Reading the interface of a minibinder for a phage tail assembly protein

The starting design is an 88-residue minibinder with three helices, set against a phage tail assembly protein from Rhodoblastus sphagnicola. All structures and binding effects described here come from computation, and none has been measured in a laboratory.

Target sequence: MNEDFMSEETMGGAAADEPKIVDFDAGETFDGETVALKRPFKLKGVTYKQVALRIPTGADYERSTRKDAKLDTFGLLTAFTGLPIEALQKMASVDAKALDVALGKLLWG

Starting binder sequence: LFFAGLYLKSMQVLNEPGDPKEDIKFIKELIKALKELMKEQKADVKELRKEAKTDKSAGELAAGIRKNYYRAKKMIKILKKRLKELQQ

A model of the two together, with the target as the first chain:
């Protein structure tokens, strides 16, 4: 019995109909998923109404996935969104959850 | 807790083996965090399904979170397998 036959799991290429975009394509063909915020907000004079997701650079990815880093998922979200941590903290919970779901779609379908 | 972040860190430890003692420690932390996330996801889906009766977008969000719940569950299985191999 081998687990490879079950590679239809969402970890691999079977779930990724966007293989060109998934890792380190530098977002060239990927416009980024745009998430419209249910509760827009202002922070330091900037109004946030939507968030565009992007594929991070290899450097951003390496920094965000270091094993010695704490399991701090805000840092990972700043890499994928370009938002400061303060904005992610001010965001409504439903919007943060929608962002997380959209990011999952971007990364593995 | 964010699913995408935990999933990426899990993939990294699986794809880039390091010092076994450090990997064991990190994998244990990942499994714990994924279990906590799954508890949050369950509660989120339950609440959003109530809202879905009057808000179609809440139903769509609940479905997305549910997909990530099963992805987290499968990742825990994979991580536990690696942990067992490292501990012999």
């Amino acid at each position: 019995m081998n687990e490879d036959f079950m590679s239809e799991e969402t970890m691999g290429g079977a779930a990724a109909d966007e293989p060109k975009i998934v890792d380190f394509d530098a977002g060239e063909t990927f416009d980024g998923e745009t998430v419209a915020l249910k509760r827009p907000f202002k922070l330091k004079g900037v109004t946030y109404k939507q968030v565009a997701l992007r594929i991070p650079t290899g450097a951003d990815y390496e920094r965000s996935t270091r094993k010695d880093a704490k399991l701090d998922t805000f840092g990972l979200l700043t890499a994928f969104t370009g938002l400061p941590i303060e904005a992610l903290q001010k965001m409504a919970s439903v919007d943060a959850k929608a962002l997380d779901v959209a990011l999952g779609k971007l990364l593995w379908g | 807790l964010f699913f995408a972040g935990l999933y990426l860190k899990s993939m990294q430890v699986l794809n880039e083996p390091g010092d076994p003692k450090e990997d064991i420690k990190f994998i244990k932390e990942l499994i714990k965090a994924l279990k906590e996330l799954m508890k949050e996801q369950k509660a989120d889906v339950k609440e959003l399904r109530k809202e879905a009766k009057t808000d179609k977008s809440a139903g769509e969000l609940a479905a997305g979170i549910r997909k990530n719940y099963y992805r987290a569950k499968k990742m825990i299985k994979i991580l536990k397998k690696r942990l067992k191999e490292l501990q012999q």

The binder's first helix and the loop before it lie against target helices bearing Tyr61, Leu77, Phe80, Asp100 and Trp108. That helix also meets the target loop running from Thr65 to Asp72. The second binder helix forms salt bridges with the target's Lys67 and Lys97, and the third reaches its Val101 and Trp108. Each candidate is made from, and compared with, the best design so far, called the parent sequence.

1. The binder's Tyr7 rests on the target's Trp108, while its Asn68 grazes the target's Asp100 and Val101. If we change tyrosine 7 to aspartate and asparagine 68 to valine, do we lose predicted affinity? Yes, it falls, and the parent sequence stays. Asp7 still touches Trp108 and adds a hydrogen bond, and Val68 only brushes Val101. The binder shifts, losing contacts with the target's Phe80 and Lys67. A small charged group may be a poor substitute for a ring here, though either replacement could be responsible.

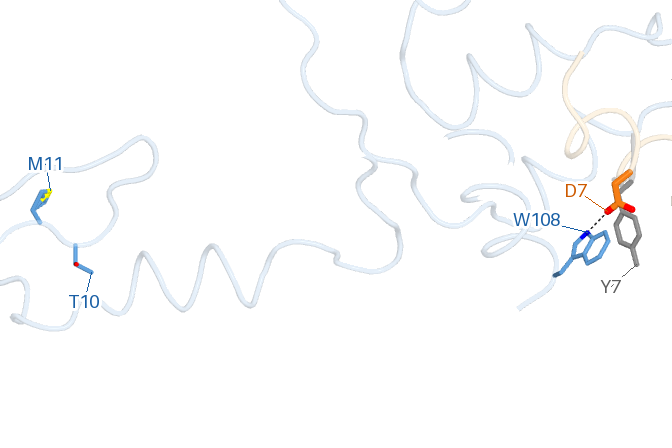
Tyrosine 7 to aspartate near the target's Thr10, Met11 and Trp108, with the old side chain gray, the new one orange and target residues blue. Dashes in these pictures mark polar contacts in a single prediction; the text counts only contacts that most of the models share.

2. Beside Tyr7 and its contact with the target's Trp108, the binder's Leu8 nestles against the target's Tyr61, Phe80 and Leu107. Would changing tyrosine 7 to methionine and leucine 8 to methionine hurt the modelled grip? No, binding should hold steady, and the parent sequence is retained. In a shifted pose, Met7 keeps Trp108, while Met8 keeps Tyr61 and Leu107 and trades Phe80 for Thr65, Leu76 and Trp108. Flexible nonpolar chains seem adequate on this greasy surface.

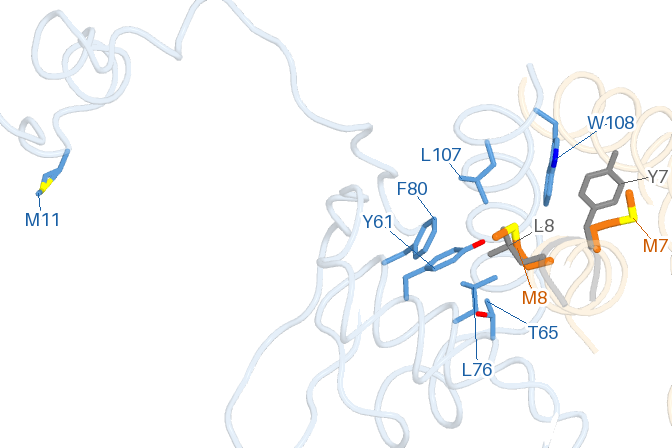
Tyrosine 7 to methionine and leucine 8 to methionine, with the target's Tyr61, Phe80, Leu107 and Trp108.

3. The binder's Arg71 lies against the target's Trp108 and hydrogen-bonds to the backbone of its Gly109. What is the expected affinity change for arginine 71 to lysine? None to speak of, so the replacement is not kept. Lys71 only skims Trp108, and the binder moves, its Glu51 gaining a salt bridge with the target's Lys38. Either the arginine contributes little or the new pairing compensates.

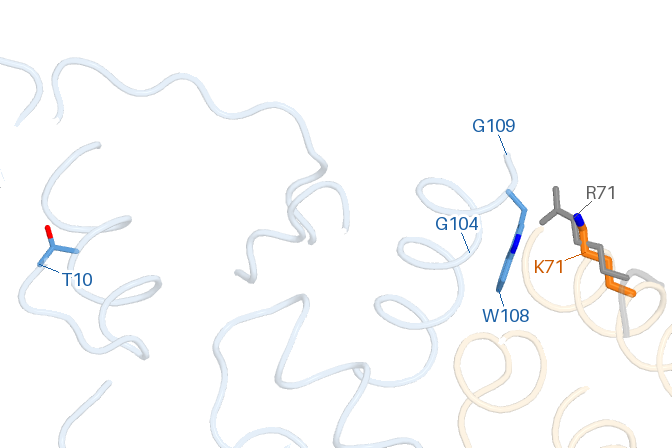
Arginine 71 to lysine beside the target's Trp108 and Gly109.

4. In the binder's opening loop, Phe2 touches the target's Thr73, Phe74, Leu77, Ala96 and Asp100. If we change phenylalanine 2 to glutamine, do we lose computed affinity? No, it is about the same, and the parent sequence stays. Gln2 makes only a backbone hydrogen bond to Asp100, but the binder's Leu1 now reaches the target's Leu99. This neighbor may make up for the missing ring.

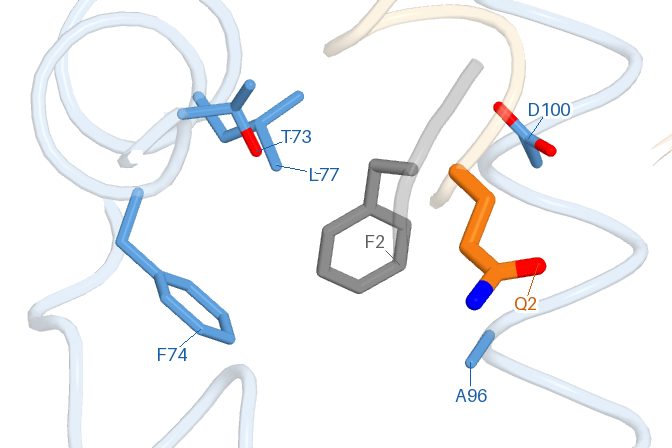
Phenylalanine 2 to glutamine among the target's Thr73, Phe74, Leu77, Ala96 and Asp100.

5. Leu61, in the binder's third helix, sits on the target's Lys97, Ala98 and Val101. Would leucine 61 to glutamate hurt the predicted grip? Yes, it would weaken binding, and the candidate is dropped. Glu61 gives up those contacts for a salt bridge with the target's Lys38. An exposed charge pair probably cannot repay the loss of nonpolar packing.

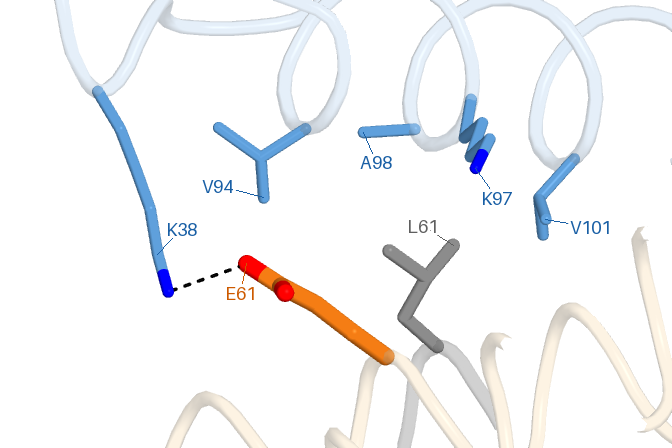
Leucine 61 to glutamate, with the target's Lys38, Lys97, Ala98 and Val101.

6. The binder's Phe2 still covers the target patch around Phe74 and Leu77. What is the expected affinity change for phenylalanine 2 to arginine? Essentially none, and the parent sequence stands. Like glutamine, Arg2 only bonds to Asp100 through its backbone. The pose moves, and the binder's Leu1 settles on the target's Leu77, Leu88 and Leu99, again suggesting that the chain's end can rearrange to cover nonpolar surface.

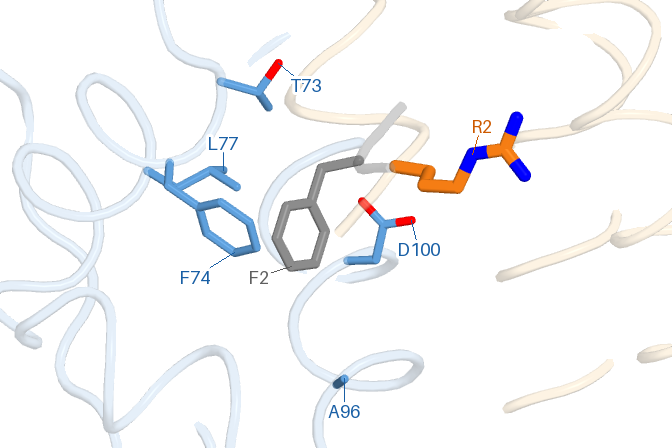
Phenylalanine 2 to arginine near the target's Phe74, Leu77 and Asp100.

7. The binder's Phe2 lies on that same patch, and its Gln12, in the first helix, touches the target's Thr65. If we change phenylalanine 2 to leucine and glutamine 12 to arginine, do we lose predicted affinity? No, we gain it, and this candidate becomes the parent sequence. Leu2 retains Thr73, Leu77 and Asp100. Arg12 keeps its contact with Thr65, hydrogen-bonds to it, and forms a salt bridge with the target's Glu62. The long, positive side chain plausibly helps, although this pair alone cannot apportion the credit.

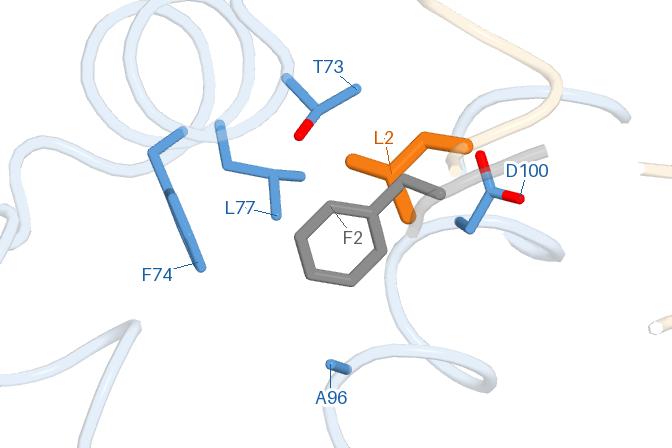
Phenylalanine 2 to leucine, with the target's Thr73, Phe74, Leu77, Ala96 and Asp100.

8. Asp44, in the binder's second helix, forms a salt bridge with the target's Lys97, while the binder's Lys73 makes no lasting contact. Would aspartate 44 to phenylalanine with lysine 73 to glycine hurt the modelled grip? Yes, binding would weaken, so neither is kept. Phe44 lies against the target's Ser93, Val94 and Lys97 but cannot pair charges, and Gly73 touches nothing steadily. The lost salt bridge could be the cause, as could glycine's tendency to loosen a helix.

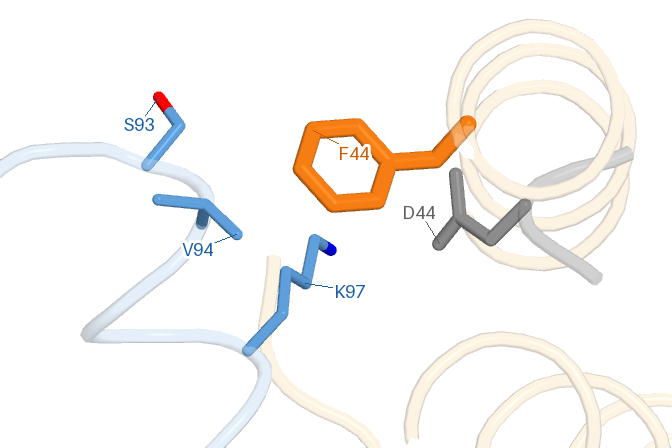
Aspartate 44 to phenylalanine beside the target's Ser93, Val94 and Lys97.

9. The binder's Leu61 now rests on the target's Ala98 and Val101, and its Tyr69 has no consistent partner. What is the expected affinity change for leucine 61 to methionine with tyrosine 69 to leucine? Little or none, and the parent sequence is unchanged. With the pose shifted, Met61 touches the target's Lys97 and Ala98, and Leu69 remains free of steady contacts. Methionine presumably preserves the nonpolar cover that glutamate gave up.

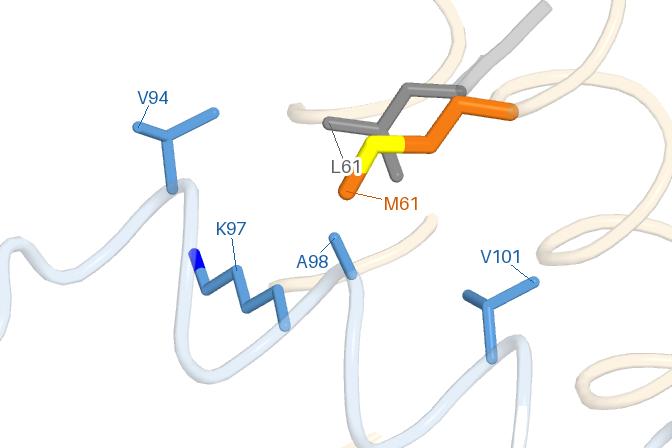
Leucine 61 to methionine near the target's Lys97, Ala98 and Val101.

10. The binder's Phe3 lies on the target's Gly104 and Trp108, with a backbone hydrogen bond to Asp100. Its Phe26, in the second helix, leans on the target's Lys67. If we change phenylalanine 3 to valine and phenylalanine 26 to glutamate, do we lose computed affinity? Yes, it falls sharply, and the candidate is discarded. Val3 keeps Asp100 and Trp108 but not Gly104, and Glu26 finds no stable partner. The binder shifts, and its Val13 and Glu16 also release Lys67. Either ring, or both, may help seat the binder.

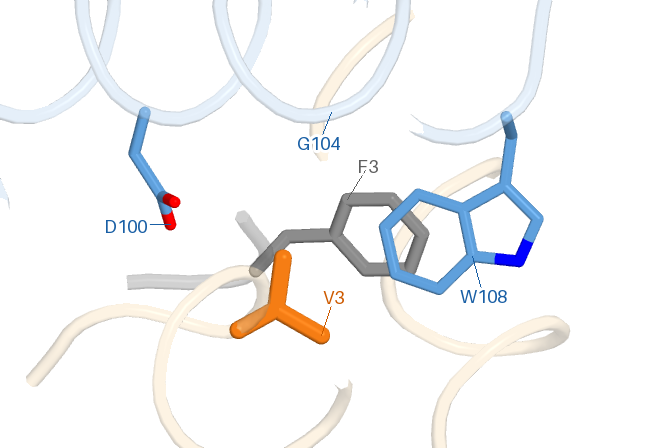
Phenylalanine 3 to valine, with the target's Asp100, Gly104 and Trp108.

11. Gly5, in the binder's first helix, scarcely reaches the target's Leu71 and Leu76. Would glycine 5 to leucine hurt the predicted grip? No, it would improve it, giving a new parent sequence. Leu5 fits against the target's Leu71, Thr73 and Leu76, although the binder's Leu6 loses Leu71. Leucine likely fills a nonpolar gap, and it also suits a helix better than glycine does.

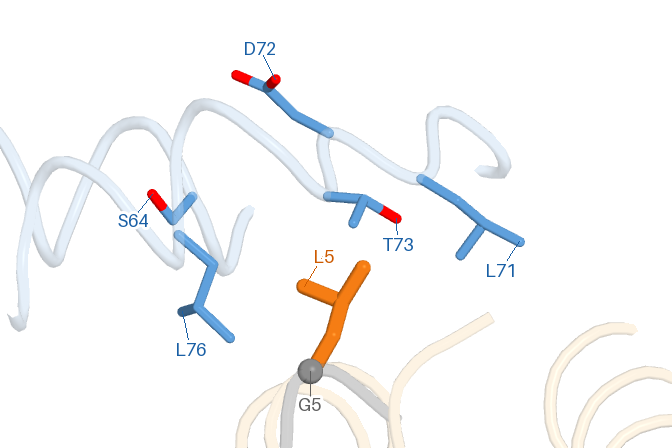
Glycine 5 to leucine among the target's Leu71, Thr73 and Leu76.

12. The binder's Arg12 pairs with the target's Glu62, hydrogen-bonds to the side chain and backbone of Thr65, and lies along Lys67. What is the expected affinity change for arginine 12 to glutamine? A large decrease, so arginine stays. Gln12 merely brushes the target's Thr65, Arg66 and Leu71, and the pose shifts, costing the binder's Leu2 and Leu5 some packing. This lone reversal suggests that arginine's charge and reach anchor the helix, and supports its role in the seventh candidate.

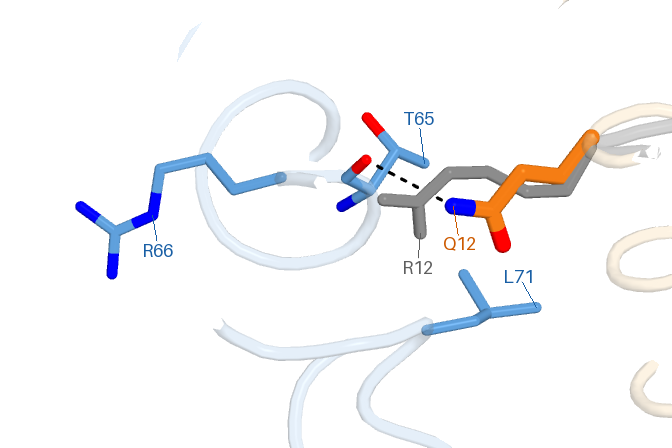
Arginine 12 to glutamine near the target's Thr65, Arg66 and Leu71, with the old binder laid onto the new pose.

13. In the binder's third helix, Gly64 is just within reach of the target's Val101, and Lys73 has no regular contact. If we change glycine 64 to asparagine and lysine 73 to arginine, do we lose modelled affinity? Yes, a great deal, and the parent sequence stays. Asn64 presses on Val101, while Arg73 gains no steady partner. Elsewhere, contacts with the target's Gly104, Leu107 and Trp108 disappear. Crowding at position 64 is possible, but the contacts do not clearly explain so large a drop.

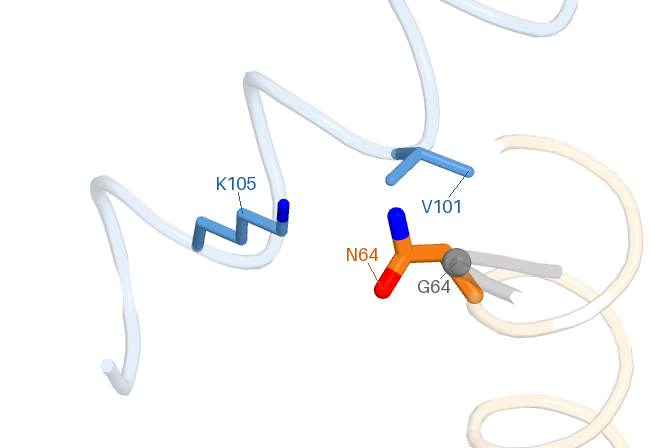
Glycine 64 to asparagine beside the target's Val101 and Lys105.

14. The binder's Arg12 engages the target's Glu62, Thr65 and Lys67, and its Tyr69 now lies on the target's Phe5 and Met6. Would arginine 12 to valine with tyrosine 69 to isoleucine hurt the computed grip? Yes, it would weaken binding greatly, and both are rejected. Val12 touches Thr65 and Lys67 without a salt bridge or hydrogen bonds, and Ile69 loses its hold on the target. This fits the need for arginine inferred earlier, though position 69 may share the blame.

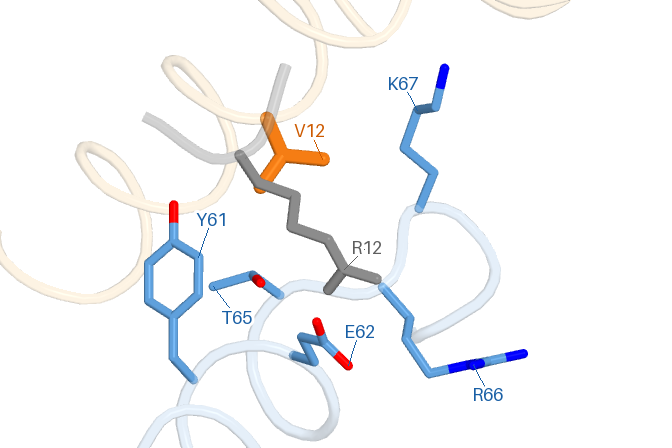
Arginine 12 to valine, with the target's Glu62, Thr65 and Lys67.

15. The binder's Phe3 spans the target's Asp100, Gly104 and Trp108, and Gly18, in a binder loop, grazes the target's Lys67. What is the expected affinity change for phenylalanine 3 to methionine with glycine 18 to arginine? A steep decrease, leaving the parent sequence in place. Met3 keeps only the backbone bond to Asp100, Arg18 makes no lasting contact, and the binder's Leu2 loses its packing. As with valine, Gly104 is uncovered, hinting that a flat ring fits best, but neither replacement of Phe3 is tested alone.

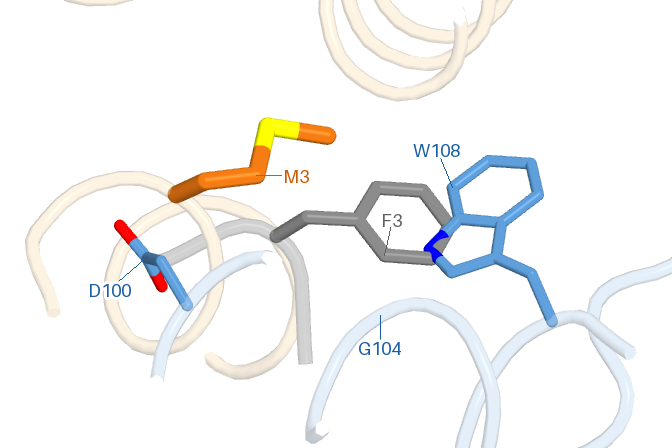
Phenylalanine 3 to methionine near the target's Asp100, Gly104 and Trp108.

16. The binder's Ala4 touches the target's Leu103 and makes a backbone hydrogen bond to its Asp100. If we change alanine 4 to leucine, do we lose predicted affinity? Yes, it falls, and alanine stays. Leu4 keeps both contacts and adds the target's Leu76, Phe80, Leu107 and Trp108. However, the binder's Phe3, Leu8 and Lys74 lose Gly104, Leu107 and Trp108, respectively. The added bulk probably displaces neighbors that already fit well.

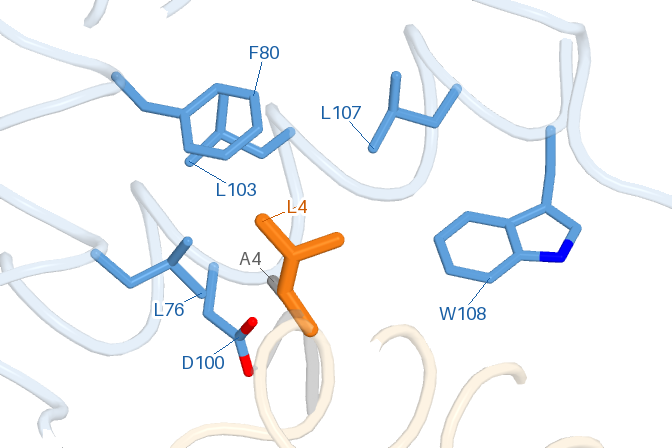
Alanine 4 to leucine among the target's Leu76, Phe80, Leu103, Leu107 and Trp108.

The best design overall is the eleventh candidate, carrying phenylalanine 2 to leucine, glycine 5 to leucine and glutamine 12 to arginine. It is predicted to bind far better than the starting design, and its interface is modelled with confidence.

Final binder sequence: LLFALLYLKSMRVLNEPGDPKEDIKFIKELIKALKELMKEQKADVKELRKEAKTDKSAGELAAGIRKNYYRAKKMIKILKKRLKELQQ

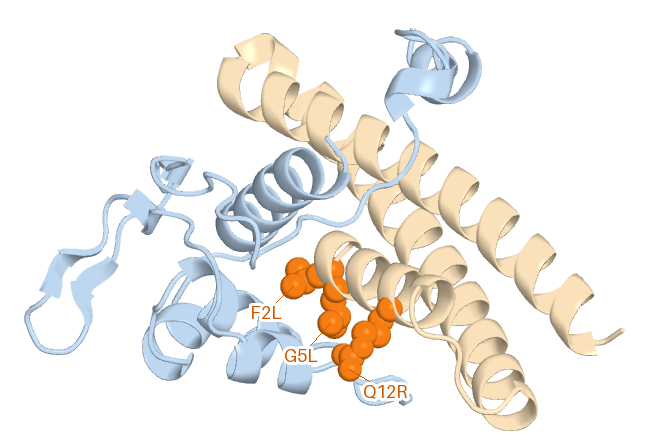
The whole final complex, with the target pale blue, the binder pale orange and the side chains that differ from the start as orange spheres.

Against this target, the predictions favor a first helix with a closely fitted nonpolar face and a polar anchor. The clearest preferences are leucine at binder position 5, against the target's Leu71 and Leu76, and arginine at 12, reaching its Glu62 and Thr65. Position 4 is better left small, and position 61 nonpolar. Position 2 tolerates varied side chains, and lysine can serve at 71.

Paired replacements give less certain guidance. They favor phenylalanine at binder positions 3 and 26, sizeable uncharged residues at 7 and 8, aspartate at 44 opposite the target's Lys97, and glycine at 64. The predictions argue against shortening Arg12, trading nonpolar packing for an exposed charge, and adding bulk where neighboring side chains already fill the space.